# Minibinder mutations against a NIPSNAP domain-containing protein

The site on this target, a NIPSNAP domain-containing protein from Pseudomonadota, mixes two kinds of chemistry. Nonpolar side chains lie close to arginines and glutamates, so a binder has to cover greasy surface while leaving the nearby charges either solvated or paired.

Target sequence: MIVEERIYDLRPNGAREFAQHFEREGIAIQRPVLGRLIGYFYTDIGPLNQVVHLWGYEDLEDRARRRAILLAMPEWQEYVRKNIQPLLVRMQNKILLPMSFSPPLPPLWQPEDEHARR

Starting 92-residue minibinder: SRLARLAVKLVKSGGLSAATFEALLKYFSGEPLEKPGGDPDAVREIVIDLLAFRFAPLFGSTAEAKEFLKEELAKNPPEDLIKAFREELRRS

Computed backbone of the complex, before any changes:
Amino acid sequence: MIVEERIYDLRPNGAREFAQHFEREGIAIQRPVLGRLIGYFYTDIGPLNQVVHLWGYEDLEDRARRRAILLAMPEWQEYVRKNIQPLLVRMQNKILLPMSFSPPLPPLWQPEDEHARR
Amino acid sequence: SRLARLAVKLVKSGGLSAATFEALLKYFSGEPLEKPGGDPDAVREIVIDLLAFRFAPLFGSTAEAKEFLKEELAKNPPEDLIKAFREELRRS
């Protein structure tokens, strides 16, 4: 198992707009494809206008397959063009390895898991 | 085919875009991705899951949708399914 941390620097006041678009539309496209959302956060204190999101994968090949499918999906391409690109200043990422005492990564997302949101 | 008709129903309800449905069928048939992740069977399994997630509201569960999709994709070449889908979409 590996973890990818993705860090987006956004335009001023862009984090809230980014979150609104993602909650309304983006998560329904991205999460089923990538499979293991660990968490999605924005800064309250520190570097303002920053979004941080973490994803689990089995390995780098699993990440490559899932990201290739995501980036090739017309719905995702349109979402990115419309709702991400106008807000985005800079992207960074890291590939992390869990230490043995880290909590287990979430299972692959399933539609039935949406009952837990209620 | 039944898969093509259900796909049109999803497109009309906003549960799937026509371009995304066709792209997923092309990836299932082995069309190259920009950065392929190696194992074609692993790609096909992810694609089946993604379709099953979208079709699940038309069935009792994701598992039922997945079994339907496996049967339809085994019986029908993806190329023929795309043609049937386009024809059905045009008529509706």
């Amino acid at each position: 198992m590996i973890v990818e941390e993705r860090i987006y620097d956004l335009r001023p006041n862009g984090a809230r707009e980014f979150a609104q678009h993602f909650e309304r539309e983006g998560i329904a496209i991205q999460r089923p494809v990538l499979g293991r959302l660990i968490g999605y956060f924005y800064t309250d204190i520190g570097p303002l206008n920053q979004v941080v999101h973490l994803w689990g994968y089995e390995d780098l090949e699993d990440r490559a397959r899932r990201r290739a499918i995501l980036l090739a999906m017309p719905e995702w391409q349109e979402y990115v063009r419309k709702n991400i690109q106008p807000l985005l200043v800079r992207m960074q990422n890291k590939i992390l390895l869990p230490m043995s005492f880290s909590p287990p990564l979430p299972p692959l997302w399933q539609p039935e898991d949406e009952h837990a949101r209620r | 085919s039944r898969l093509a008709r259900l796909a049109v129903k999803l497109v009309k309800s906003g549960g799937l875009s026509a371009a995304t449905f066709e792209a997923l069928l092309k990836y299932f048939s082995g069309e190259p991705l920009e950065k392929p992740g190696g194992d074609p069977d692993a790609v096909r399994e992810i694609v089946i899951d993604l379709l099953a997630f979208r079709f699940a509201p038309l069935f009792g569960s994701t598992a039922e949708a997945k079994e339907f999709l496996k049967e339809e994709l085994a019986k029908n070449p993806p190329e023929d399914l795309i043609k049937a889908f386009r024809e059905e979409l045009r008529r509706s």

All structures and outcomes here were computed, and none was checked by experiment. Each mutant was made from the best design so far and compared with it, beginning with the starting design. Mutations always refer to the binder.

## F53R

In our computational screen, F53R was predicted to weaken binding sharply. Phe53, in the binder's third helix, had rested against the target's Pro32, Trp109 and Pro111. With arginine, the complex could not be modeled reliably. Proline and tryptophan rings suit an aromatic partner and offer no countercharge, which probably made this a poor place for arginine. The mutation was dropped.

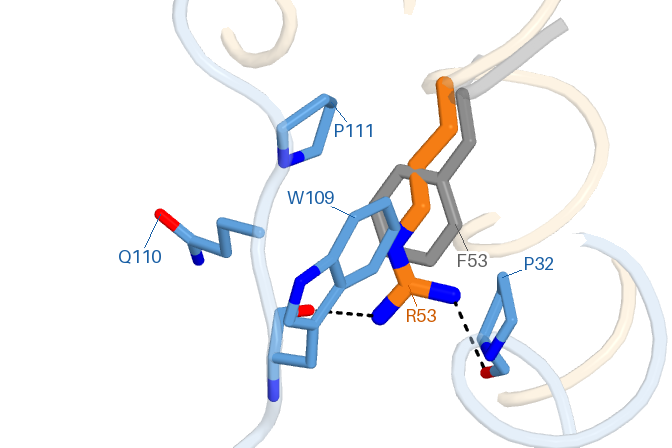
F53R near Pro32, Trp109 and Pro111, with the old side chain in gray, the new one in orange and target residues in blue. Dashes in these pictures mark polar contacts in a single prediction; the discussion ignores those that don't recur across predictions.

## L50N

For the L50N variant, predicted binding strength shrank greatly. Leu50, a helical turn from Phe53, had covered the target's Pro32 and Val33, and the mutant had no dependable docked position. Asparagine is close to leucine in size, but its amide needs hydrogen-bond partners that those side chains cannot supply. Polarity was the likely problem, and leucine stayed.

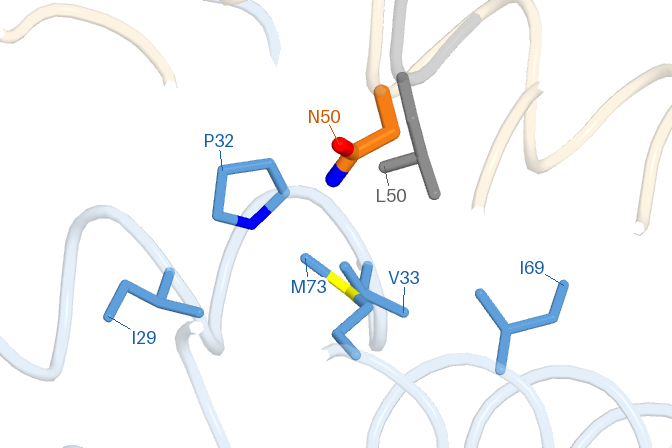
L50N with the target's Pro32, Val33, Ile69 and Met73.

## R54F

The next mutation modeled was R54F, and it appeared to impair binding severely. Arg54, also in the third helix, had formed a salt bridge with the target's Glu75. Phenylalanine cannot pair with a carboxylate, which may explain why no trustworthy complex emerged. Arginine was retained.

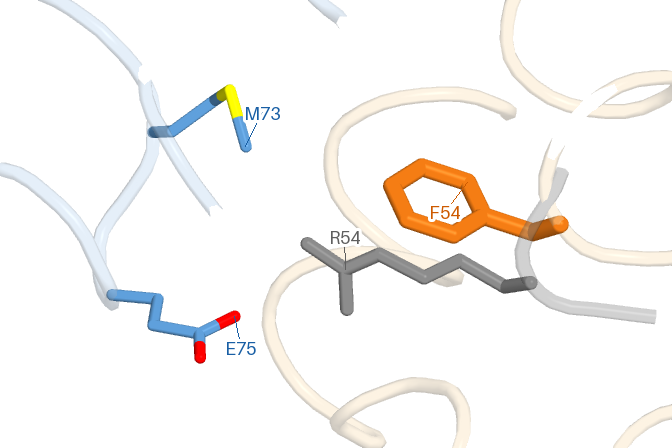
R54F beside the target's Met73 and Glu75.

## A42T

A42T was a large predicted regression from the best design so far. Ala42, earlier in the third helix, had sat against the target's Arg65, whereas the mutant could not be placed with confidence. Threonine is bulkier and branches at its beta carbon, so it may have crowded a close approach or strained the helix. It was not kept.

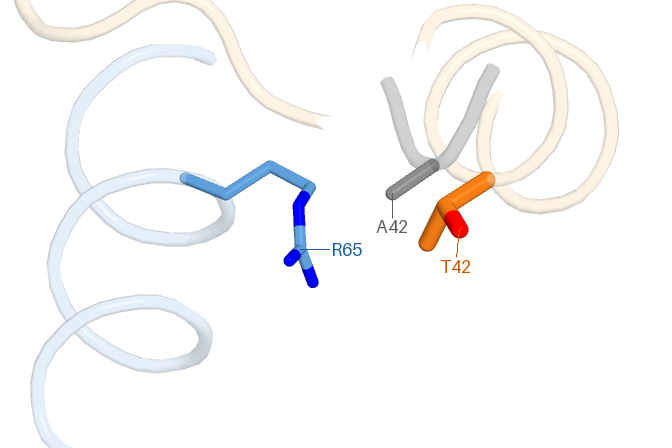
A42T next to the target's Arg65.

## F53L

Predicted binding by the F53L variant trailed that of the best design so far. Leucine still met the target's Trp109 and Pro111 but no longer reached Pro32, and the backbone of binder Ser17 lost its hydrogen bond to Glu75. The smaller nonpolar side chain was less damaging than arginine, yet apparently covered the patch less well than a ring. Phe53 remained.

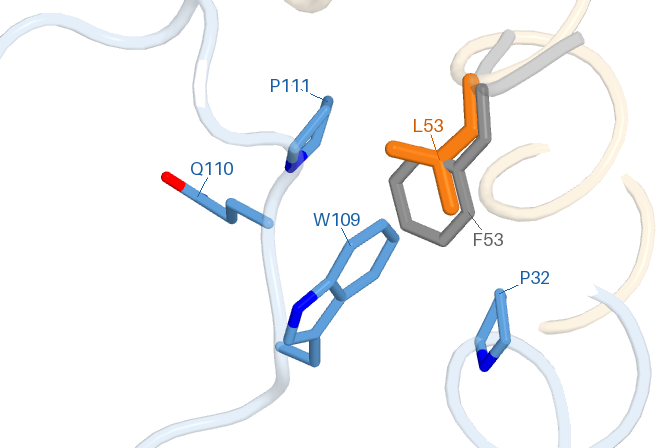
F53L among the target's Pro32, Trp109 and Pro111.

## R54Y

What R54Y produced was weaker predicted binding. The salt bridge to the target's Glu75 disappeared, and tyrosine only grazed Met73. Binder Ser17 lost its contact with Glu75, and binder Thr20 stopped lying against that residue. Tyrosine did less harm than phenylalanine, perhaps because its hydroxyl suited the polar surroundings better, but neither ring replaced the positive charge. Arg54 stayed.

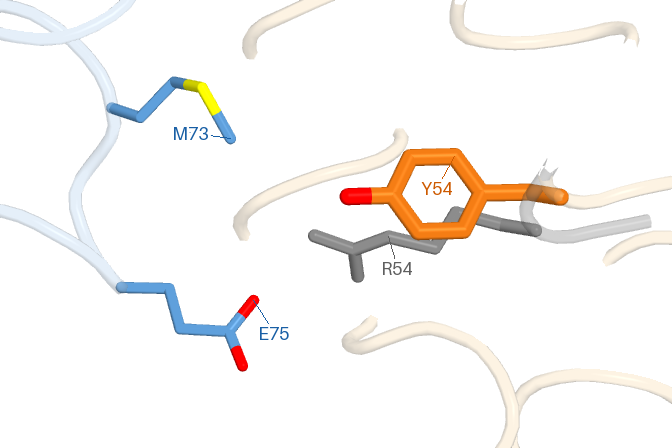
R54Y with the target's Met73 and Glu75.

## A23L

The screen predicted that A23L would strengthen binding. Ala23, in the binder's second helix, had touched the target's Pro74, while leucine lay against Ala72 and Met73 instead. Elsewhere, binder Leu33 gained contact with Arg65, and Thr20 moved its hydrogen bond from the backbone of Glu75 to the side chain. Hydrogen bonds from the Ser17 backbone to Glu75 and from binder Tyr27 to the Ala72 backbone were lost.

The added nonpolar coverage seems to have outweighed those losses. A23L became the best design so far.

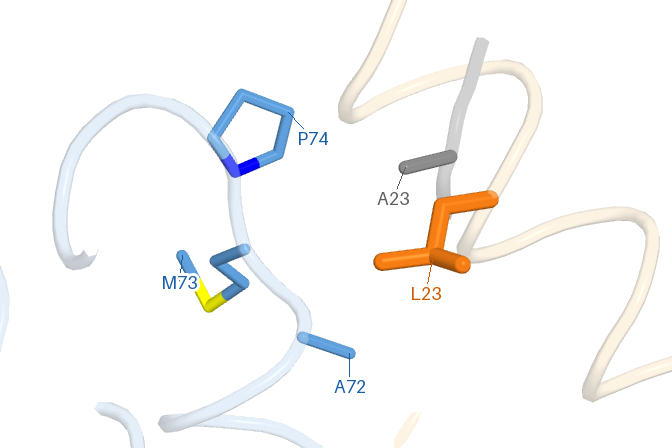
A23L beside the target's Ala72, Met73 and Pro74.

## L23G

For the L23G variant, the expected strength of binding fell steeply. Glycine removed the side chain that had covered the target's Ala72 and Met73, and the binder's placement became uncertain. It also tends to loosen helices, so both effects may have contributed. Across glycine, alanine and leucine, more nonpolar bulk went with better predictions, and Leu23 was carried forward.

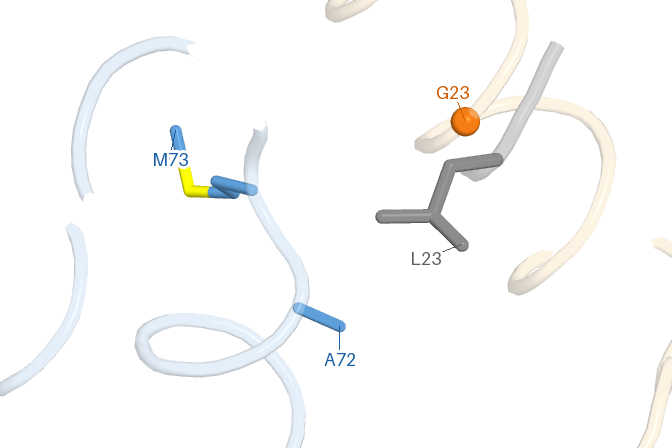
L23G next to the target's Ala72 and Met73.

## L50I

When L50I was modeled, it appeared to leave binding essentially unaffected. Isoleucine kept leucine's contact with the target's Val33 but lost Pro32. Binder Thr20 reached Met73, Phe53 reached Ala28, and the Ser17 backbone regained its hydrogen bond to Glu75. In exchange, Thr20 stopped hydrogen bonding to Glu75 and binder Thr62 to Glu112.

These shifts may have canceled out, with the position tolerating a new shape that stayed nonpolar. With no clear gain, Leu50 was kept.

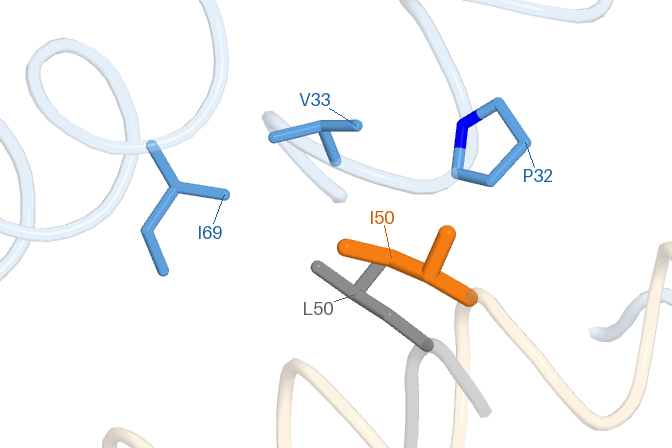
L50I with the target's Pro32, Val33 and Ile69.

## I46A

I46A marked a major step back from the best design so far in predicted binding. Ile46, in the third helix, had spanned the target's Arg65, Arg66 and Ile69, and the alanine mutant gave no credible bound arrangement. Arginine has a hydrocarbon stem that can serve as a nonpolar surface, and alanine was probably too short to cover those stems and Ile69. Isoleucine was retained.

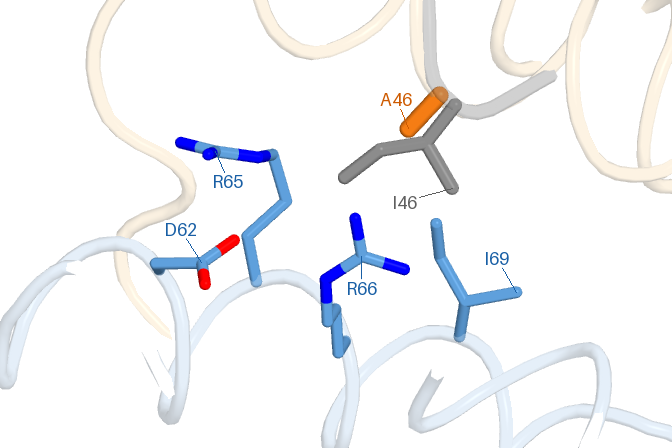
I46A near the target's Arg65, Arg66 and Ile69.

## F53R on the A23L background

Computed binding by this F53R variant fell far behind that of the best design so far. This time arginine could be placed, and it touched the same target residues as phenylalanine: Pro32, Trp109 and Pro111. Contacts alone therefore did not explain the drop. A plausible cause was the cost of drawing a charged group out of water onto a nonpolar patch. The mutation was again discarded.

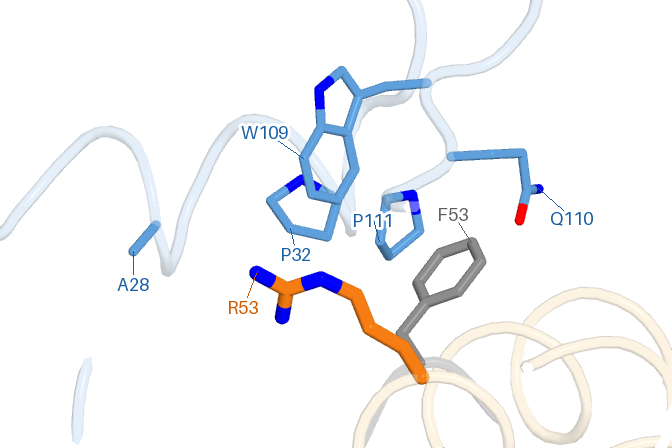
F53R in the A23L design, with the target's Ala28, Pro32, Trp109 and Pro111.

## F53L on the A23L background

Here F53L led to weaker modeled binding. Leucine reached all of phenylalanine's target partners, including Pro32, but Thr62 in the binder's fourth helix lost its hydrogen bonding to Glu112. L50I had lost that bonding without a net penalty, so it was unlikely to be the whole cause. Both backgrounds suggested a preference for the broad aromatic face, and Phe53 stayed.

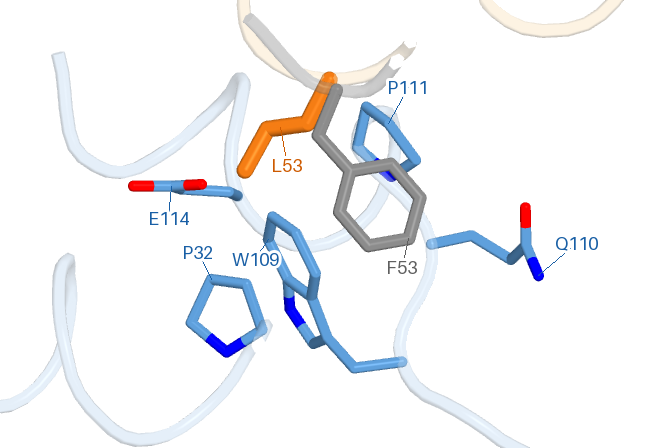
F53L in the A23L design, with the target's Pro32, Trp109 and Pro111.

## S17N

In the screen, S17N was predicted to tighten binding. Ser17, in a binder loop, had been hydrogen bonded to the target's Glu75, whereas asparagine rested against it without that bond. Binder Thr20 gained contact with Met73, and Phe53 with Gln110. The local exchange did not obviously explain the gain, which may have come from a small reseating of the binder. The best design so far now carried A23L+S17N.

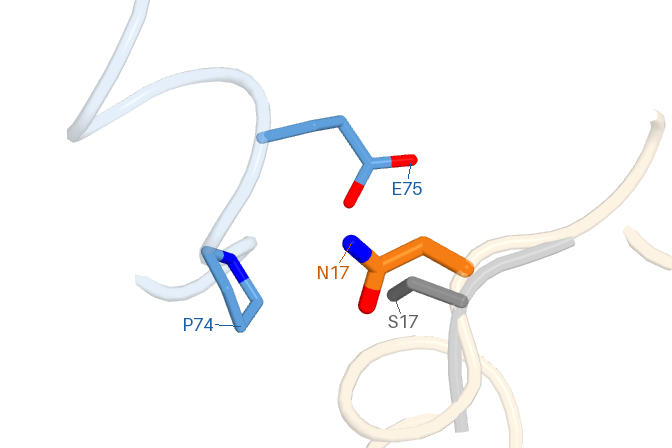
S17N beside the target's Pro74 and Glu75.

## T62K

For the T62K variant, predicted binding strength dropped heavily. Thr62 had hydrogen bonded to the target's Glu112 through both backbone and side chain. Lysine instead bonded to Gln110 and leaned on Pro111, while binder Phe53 lost contact with Gln110.

Although lysine might seem a natural partner for glutamate, no salt bridge formed. Given L50I, the lost Glu112 bonding was probably only part of the cause, and the long side chain may have fitted this loop poorly. Threonine was kept.

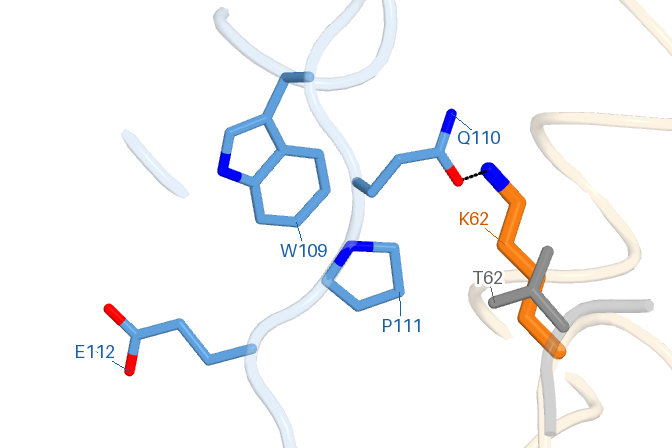
T62K along the target's Trp109, Gln110, Pro111 and Glu112.

## L24V

L24V, once modeled, appeared to impair binding greatly. Leu24, in the second helix, had only brushed the target's Ile69, and valine made no consistent contact with the target. Binder Thr20 no longer lay against Glu75, and Phe53 lost Gln110. So little direct contact could hardly account for the result. Leucine may have supported the binder's own fold, a job for which the shorter, beta-branched valine would be less suited. Leu24 remained.

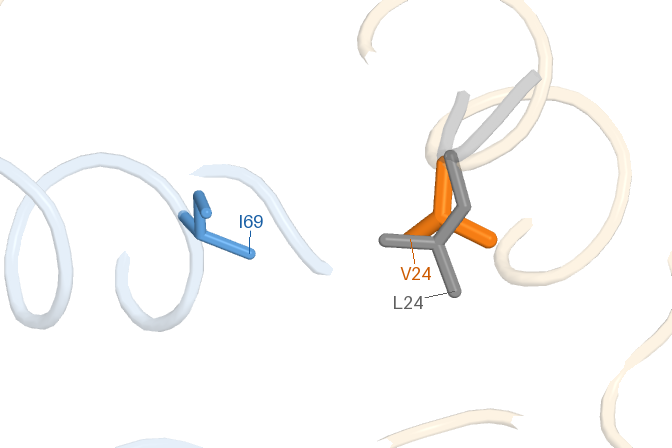
L24V near the target's Ile69.

## L50F

L50F was a predicted improvement on the best design so far. Phenylalanine kept leucine's contacts with the target's Pro32 and Val33 and extended to Met73. Binder Leu33 gained Ile69, and Phe53 exchanged Gln110 for Ala28. Thr20 stopped lying against Glu75 and shifted its hydrogen bond back to that residue's backbone.

Methionine makes a good partner for an aromatic ring. Together with the asparagine and isoleucine mutants, this suggested that position 50 needed a nonpolar side chain and had room for a larger one. L50F was adopted.

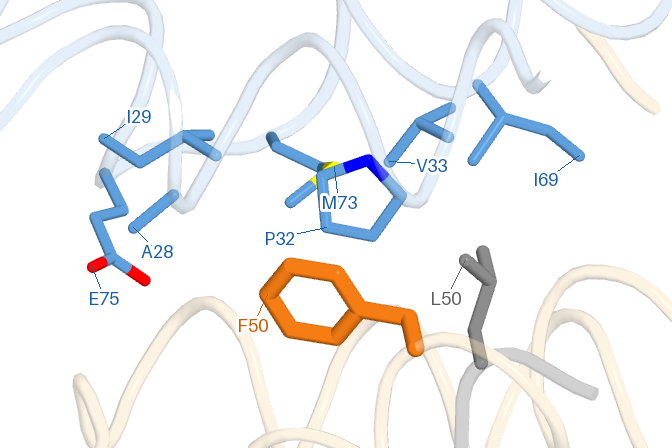
L50F among the target's Pro32, Val33, Ile69 and Met73.

## The resulting design

The best design overall was S17N+A23L+L50F. It was predicted to bind far better than the starting design, and its interface was modeled with confidence.

Final sequence: SRLARLAVKLVKSGGLNAATFELLLKYFSGEPLEKPGGDPDAVREIVIDFLAFRFAPLFGSTAEAKEFLKEELAKNPPEDLIKAFREELRRS

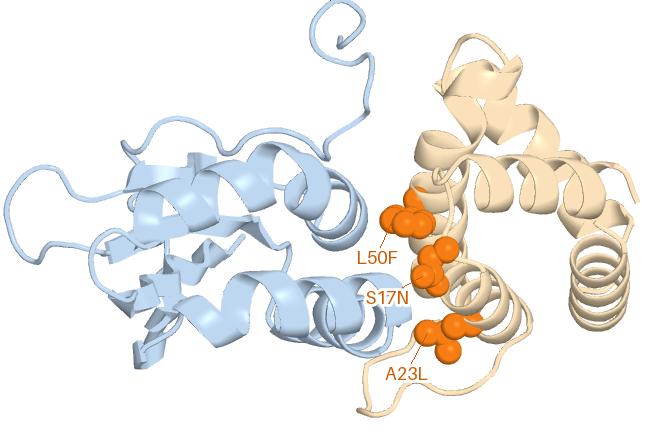
The whole final complex, with the target in pale blue, the binder in pale orange and the side chains that differ from the start as orange spheres.

## What the predictions favored

The predictions favored ample nonpolar side chains across the binder's second and third helices. These were leucine at 23 against the target's Ala72 and Met73, isoleucine at 46 over Val33, Arg65, Arg66 and Ile69, and phenylalanine at 50 linking Pro32 and Val33 to Met73. Position 53 did best with phenylalanine, set against Ala28, Pro32, Trp109 and Pro111.

Among the binder's polar residues, the models preferred Arg54 for its salt bridge to the target's Glu75, Asn17 beside the same glutamate, and Thr62 by Pro111 and Glu112. They also favored keeping the small Ala42 against Arg65, and keeping Leu24 despite its marginal contact with the target.

The changes to avoid, on these predictions, were a polar amide at 50, a charge or a smaller side chain at 53, an aromatic ring at 54, lysine at 62, threonine at 42, and shorter side chains at 23, 24 or 46.